The target is the penicillinase repressor of Anaerobutyricum hallii.

Target sequence: MNTKRLTNSEKQIMEVLWKSDVPLSSHDIILSSSDKTWKNSSVHLLLNSLLDKELIEVAGFEKRTKNYARVFKPTLSYVDYILTVLTKNSDKEKRAELLSKLIKQENDTELLKDIMMGIQNRLQQQ

Starting binder: SDEERAEELLRELGRVLRALRDQDDIPEEAIAIVRRALGLEDDDDDEPALRLFFALRRAALANDIAGMVRATRGRINDRFLRGLRELIDFFARQ

All structures here are computer models, and every effect on binding is predicted from them rather than measured.

The binder's Leu50, in its third helix, rests against the target's Phe61 and Tyr68. Does changing leucine 50 to arginine raise predicted binding? It doesn't; it lowers it sharply, and no reliable complex emerges. A long, charged side chain probably suits these aromatic rings poorly. The starting design remains the template, the best design so far, on which each variant is built.

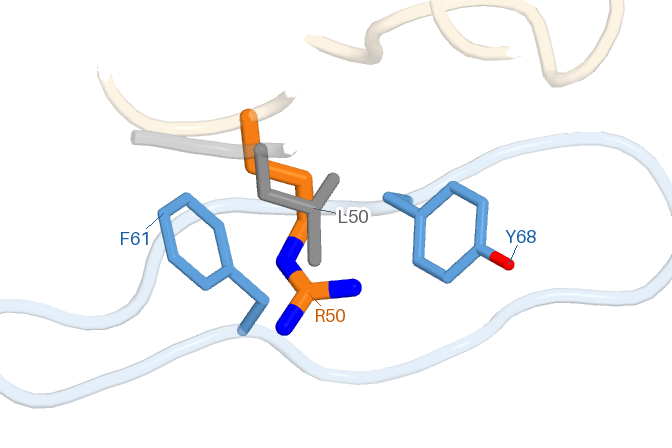
Leucine 50 to arginine beside the target's Phe61 and Tyr68, with the old side chain gray, the new one orange and target residues blue. Each close-up shows one of several predicted models, with close polar atoms joined by dashes; the discussion ignores those that don't recur across predictions.

In a binder loop, Ile26 makes a backbone hydrogen bond with the target's Tyr68, and Pro27 grazes Lys66 and Asn67. The binder's Arg51 lies against the target's Phe61. Do isoleucine 26 to arginine, proline 27 to leucine and arginine 51 to asparagine leave predicted binding better or worse? Far worse. The binder's placement becomes uncertain, and no single replacement can be blamed.

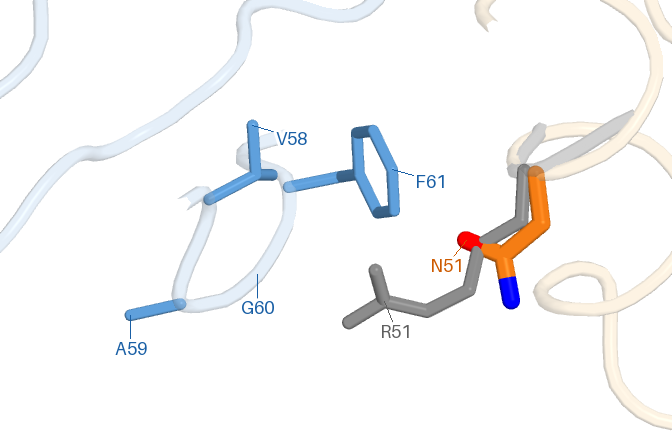
Arginine 51 to asparagine, overlaid on the template's pose, near the target's Val58 and Phe61.

In the binder's second helix, Glu28 forms a salt bridge with the target's Lys63 and a backbone bond with Lys66, while Ile31 touches Tyr68. How does a variant with glutamate 28 to aspartate, isoleucine 31 to leucine and arginine 51 to glutamine bind? It is predicted to bind much more weakly than the template. With no dependable pose, contacts cannot explain why these modest chemical changes cost so much.

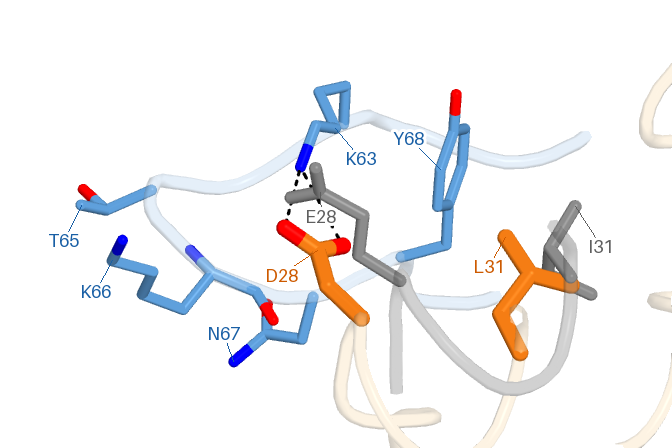
Glutamate 28 to aspartate and isoleucine 31 to leucine, with the target's Lys63, Lys66 and Tyr68.

The binder's Ile26 holds the target's Tyr68 through its backbone. Will the target be bound less tightly after isoleucine 26 to alanine? No, more tightly in the prediction, and this variant becomes the template. The backbone bond survives, and the binder's Glu47 now reaches the target's Phe61, although its Asp24 lets go of the target's His44 and Arg70. A smaller side chain may help the loop settle.

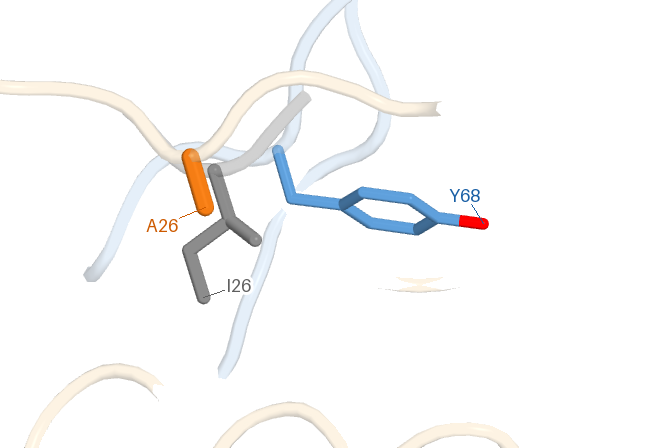
Isoleucine 26 to alanine beside the target's Tyr68.

The binder's Glu47, in the third helix, now leans on the target's Phe61. How does predicted affinity change with glutamate 47 to alanine? It holds steady, so the template stays. Alanine makes no lasting contact, while the binder's Asp24 regains its salt bridge to the target's Arg70. The glutamate seems dispensable.

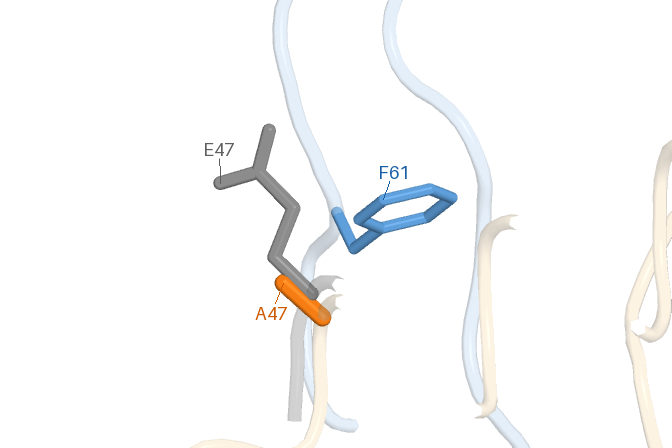
Glutamate 47 to alanine near the target's Phe61.

The binder's Asp24 hydrogen-bonds to the target's Ser26, its Glu28 engages the target's Lys63, Lys66 and Tyr68, and its Leu50 meets the aromatic pair. Do aspartate 24 to leucine, glutamate 28 to proline and leucine 50 to phenylalanine raise predicted binding? They don't; it drops steeply, leaving no trustworthy pose. Lost polar groups, proline's missing backbone hydrogen and phenylalanine's bulk could each contribute.

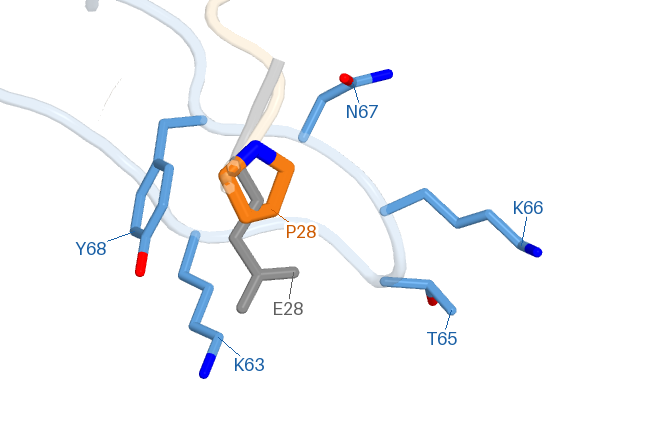
Glutamate 28 to proline, with the target's Lys63, Lys66 and Tyr68.

The binder's loop residue Arg21 has no stable contact with the target. Does arginine 21 to glutamate leave predicted binding better or worse? Neither; it looks about equal, and the template is kept. Glutamate also stays clear, which probably explains why reversing the charge matters little, though the binder's Asp24 again pairs with the target's Arg70.

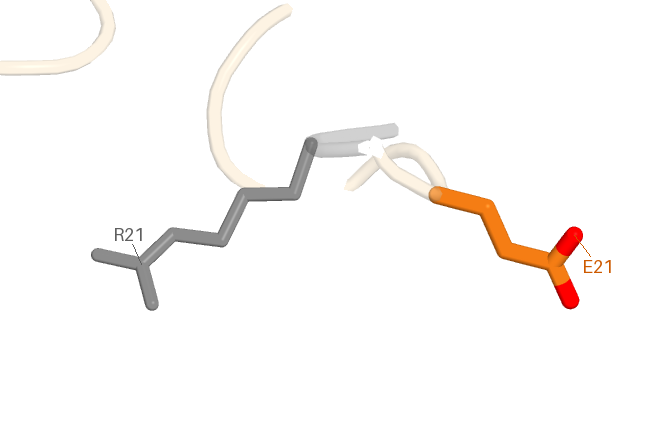
Arginine 21 to glutamate, with the old binder overlaid on the new pose and no target residue close enough to draw.

The binder's Asp25 lies along the target's Asn67, Tyr68 and Ala69. Its Arg51 touches the target's Phe61, and its Arg58 touches the target's Asn48 and Leu51 and pairs with Asp52. How does a variant with aspartate 25 to arginine, arginine 51 to phenylalanine and arginine 58 to tyrosine bind? More weakly than the template, by prediction. The new Phe51 adds contact with the target's Val58, but Arg25 sits near the target's Arg64, and Tyr58 cannot keep the salt bridge. Repulsion and the lost pairing may share the blame.

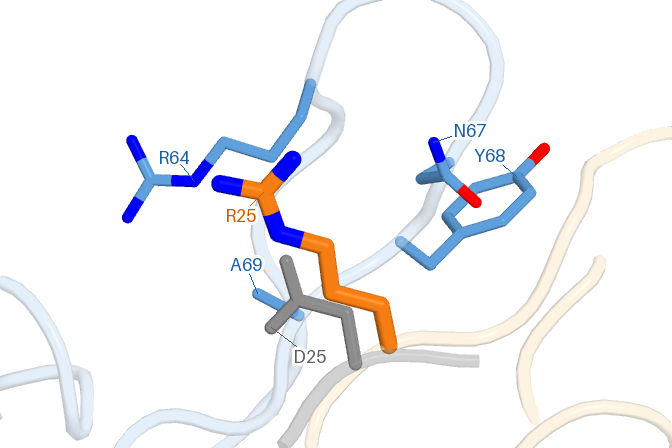
Aspartate 25 to arginine, with the target's Arg64, Asn67, Tyr68 and Ala69.

The binder's Leu50 still sits against the target's Phe61 and Tyr68. Will the target be bound less tightly after leucine 50 to tyrosine? Yes, far less tightly in the model, which finds no convincing pose. Since arginine fares as poorly, this spot probably has little room for anything larger or more polar than leucine.

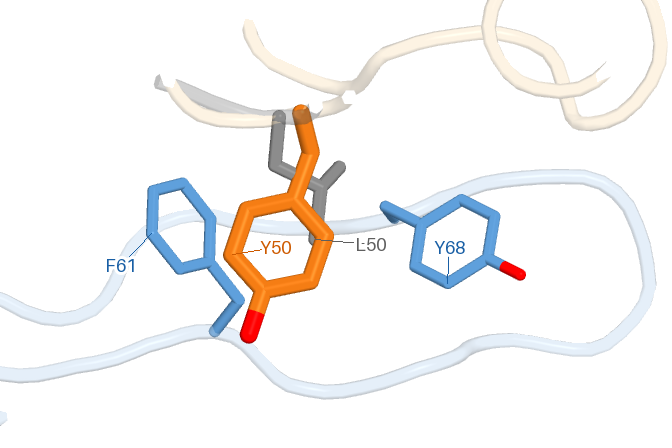
Leucine 50 to tyrosine beside the target's Phe61 and Tyr68.

The binder's Asp24 bonds to the target's Ser26, its Asp25 lines the target's Asn67 to Ala69, and its Ile31 touches the target's Tyr68. What happens to predicted affinity with aspartate 24 to glutamate, aspartate 25 to glutamate and isoleucine 31 to valine? It rises, and all three enter the template. Glu24 touches the target's His44 and pairs with Arg70, Glu25 pairs with the target's Arg64 and hydrogen-bonds to Asn67, and Val31 keeps the tyrosine contact. Longer acids plausibly reach the arginines better, though the replacements are only tested together.

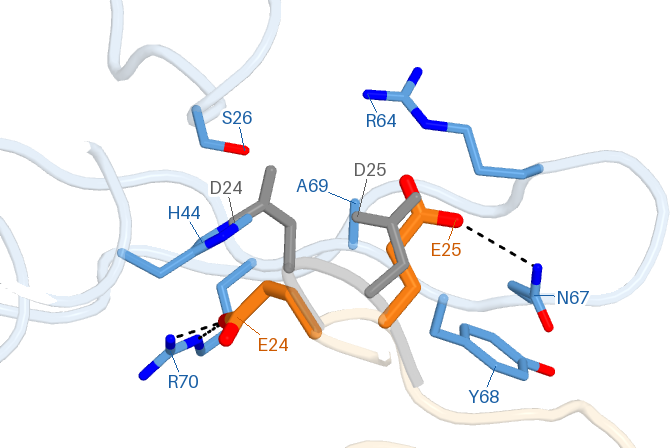
Aspartate 24 to glutamate and aspartate 25 to glutamate, with the target's His44, Arg64, Asn67 and Arg70.

The binder's Glu24 now meets the target's His44 and Arg70. Does glutamate 24 to asparagine raise predicted binding? It doesn't; it lowers it. Asparagine touches the target's Ser26 and hydrogen-bonds to Arg70, but a shorter, neutral side chain apparently cannot make up for the salt bridge.

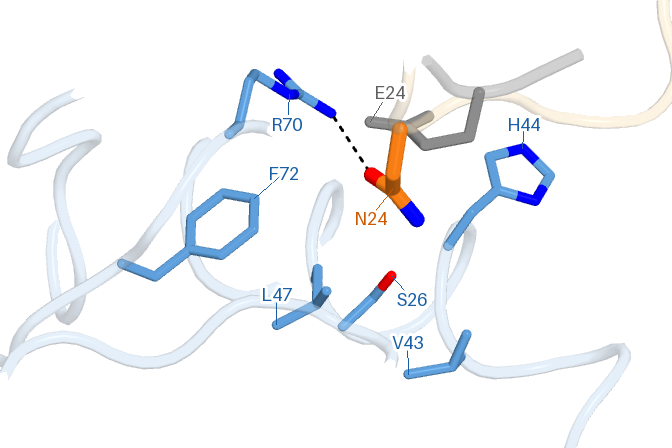
Glutamate 24 to asparagine, with the target's Ser26, His44 and Arg70.

The binder's Glu28 pairs with the target's Lys63 and bonds to the backbone of Lys66. Does glutamate 28 to tyrosine leave predicted binding better or worse? Neither, so glutamate stays. Tyrosine keeps the backbone bond, spreads across the target's loop and hydrogen-bonds to the backbone of Arg64. Those gains may just offset the lost salt bridges at binder positions 28 and 25.

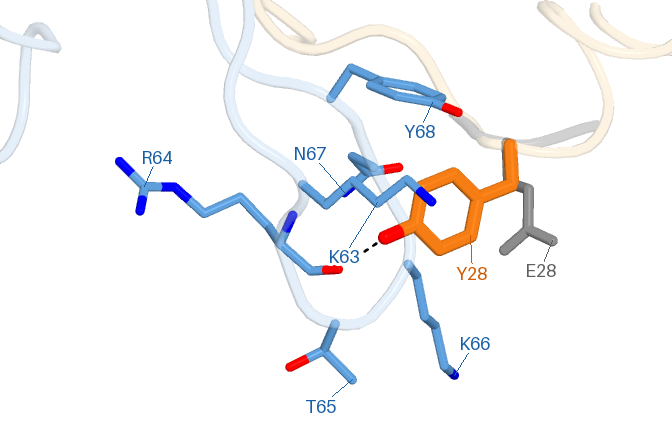
Glutamate 28 to tyrosine along the target's Lys63 to Tyr68.

The binder's Arg57, in the third helix, sits close to the target's equally positive Arg70. How does the arginine 57 to glutamine variant bind? It is predicted to bind more tightly, and it becomes the template. Glutamine rests on the target's His44 and hydrogen-bonds to it. The binder's Arg21 backbone also bonds to that histidine, and its Glu24 reaches the target's Ser26. Trading repulsion for a hydrogen bond is the likely benefit.

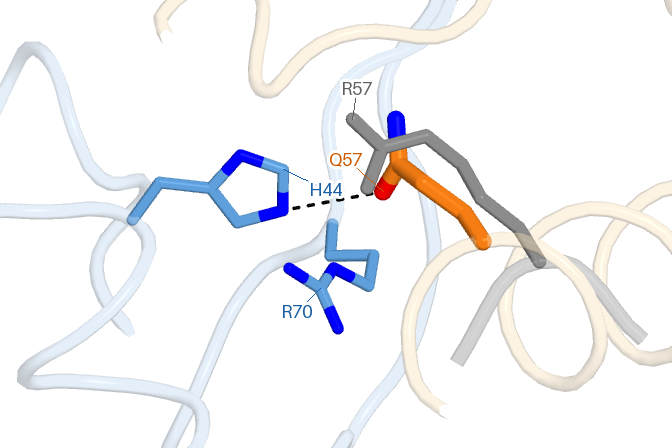
Arginine 57 to glutamine, with the target's His44 and Arg70.

The binder's Phe54, on the same helix, lies against the target's Phe61 and Arg70. Will the target be bound less tightly after phenylalanine 54 to methionine? Yes, the prediction is far weaker. Methionine touches the same partners, but some surrounding contacts slip away. A flat, rigid ring probably fits against an aromatic and an arginine better than a flexible chain does.

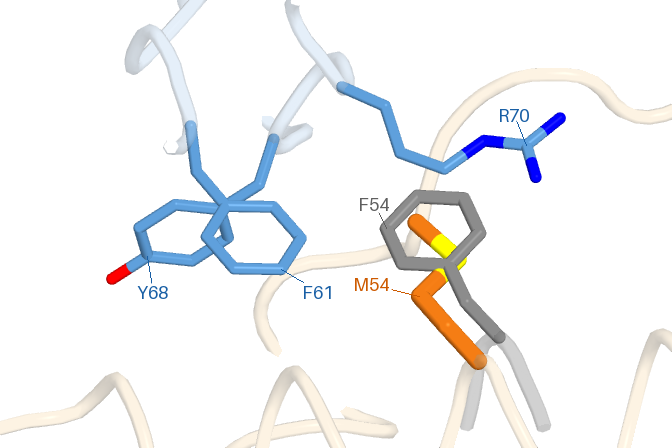
Phenylalanine 54 to methionine, with the target's Phe61, Tyr68 and Arg70.

The binder's Leu50 and Phe54 share the target's Phe61, while the binder's Leu61 touches the target's His44. How does predicted affinity respond to leucine 50 to methionine, phenylalanine 54 to tyrosine and leucine 61 to alanine? It falls a long way. Met50 and Tyr54 keep their partners, and Tyr54 adds a bond to the backbone of the target's Tyr68, but Ala61 loses the histidine. Poorer packing is plausible, though its source cannot be isolated.

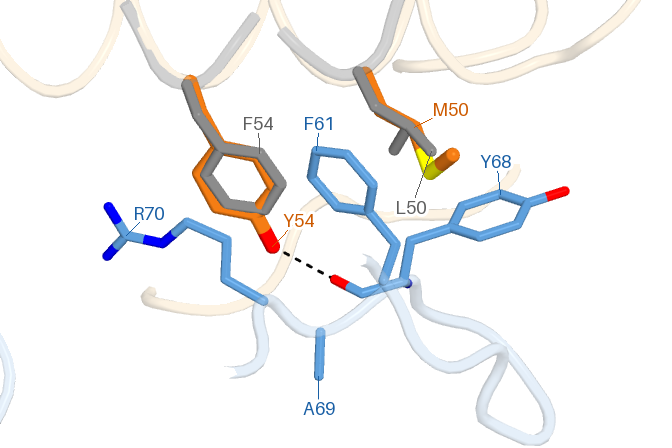
Phenylalanine 54 to tyrosine and leucine 50 to methionine, with the target's Phe61, Tyr68 and Arg70.

The binder's Glu25 pairs with the target's Arg64 and lies along Asn67 to Ala69. Does glutamate 25 to lysine raise predicted binding? It doesn't; it lowers it. Lysine touches only the target's Asn67. As with arginine earlier, a positive charge seems ill suited to the neighborhood of Arg64.

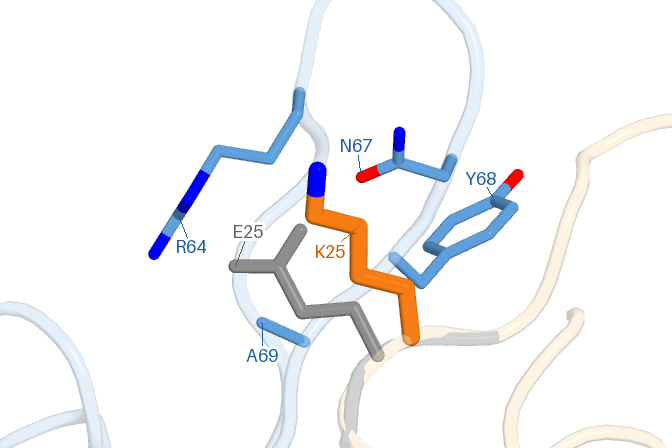
Glutamate 25 to lysine, with the target's Arg64, Asn67, Tyr68 and Ala69.

The binder's Arg21 and Ala26 make backbone bonds to the target's His44 and Tyr68 respectively, and its Arg58 pairs with the target's Asp52. Do arginine 21 to glutamine, alanine 26 to histidine and arginine 58 to threonine leave predicted binding better or worse? Much worse, with no credible pose. Renewed bulk at 26 or the missing charge at 58 could be responsible.

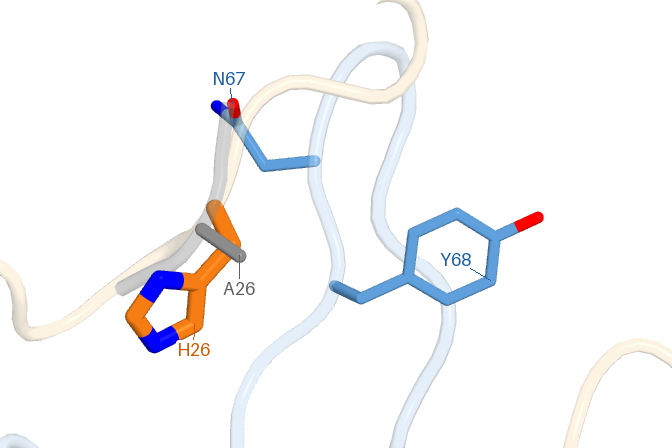
Alanine 26 to histidine beside the target's Asn67 and Tyr68.

The binder's Arg21, Glu25 and Glu47 meet the target's His44, Arg64 and Phe61 respectively. How does a variant with arginine 21 to lysine, glutamate 25 to aspartate and glutamate 47 to leucine bind? It is expected to bind more weakly than the template. Leu47 keeps its contact, but Asp25 loses the salt bridge, and both Lys21 and Gln57 are out of touch with the histidine. The shorter acid may be part of the cause.

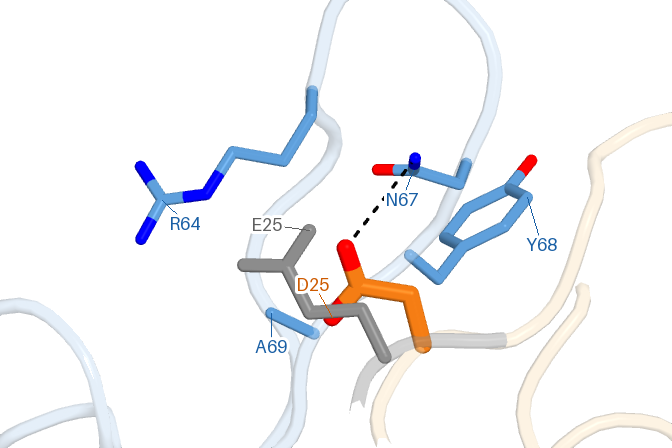
Glutamate 25 to aspartate, with the target's Arg64, Asn67, Tyr68 and Ala69.

The best design overall carries Glu24, Glu25, Ala26, Val31 and Gln57. Its modelled interface is confident, and it is predicted to bind far better than the starting design.

Final binder: SDEERAEELLRELGRVLRALRDQEEAPEEAVAIVRRALGLEDDDDDEPALRLFFALQRAALANDIAGMVRATRGRINDRFLRGLRELIDFFARQ

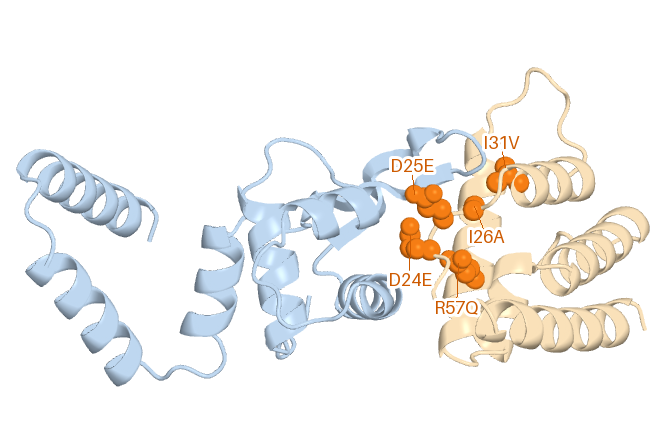
The final complex, with the target pale blue, the binder pale orange and side chains that differ from the start as orange spheres.

For this target, the predictions favor a close-fitting hydrophobic center, with the binder's Leu50 against the target's Phe61 and Tyr68, and its Phe54 against the target's Phe61 and Arg70. Around it, they favor glutamates at binder positions 24 and 25 to reach the target's Arg70 and Arg64, a small residue at 26 whose backbone bonds to Tyr68, and neutral glutamine at 57 facing His44. The binder's Val31, Asp46, Arg51, Arg58 and Leu61 complete the interface, though none is tested alone. Binder positions 21, 28 and 47 each tolerate a very different side chain. The predictions argue against positive charge at 25 or 57, a short neutral residue at 24, larger or more polar residues at 50, and giving up the ring at 54.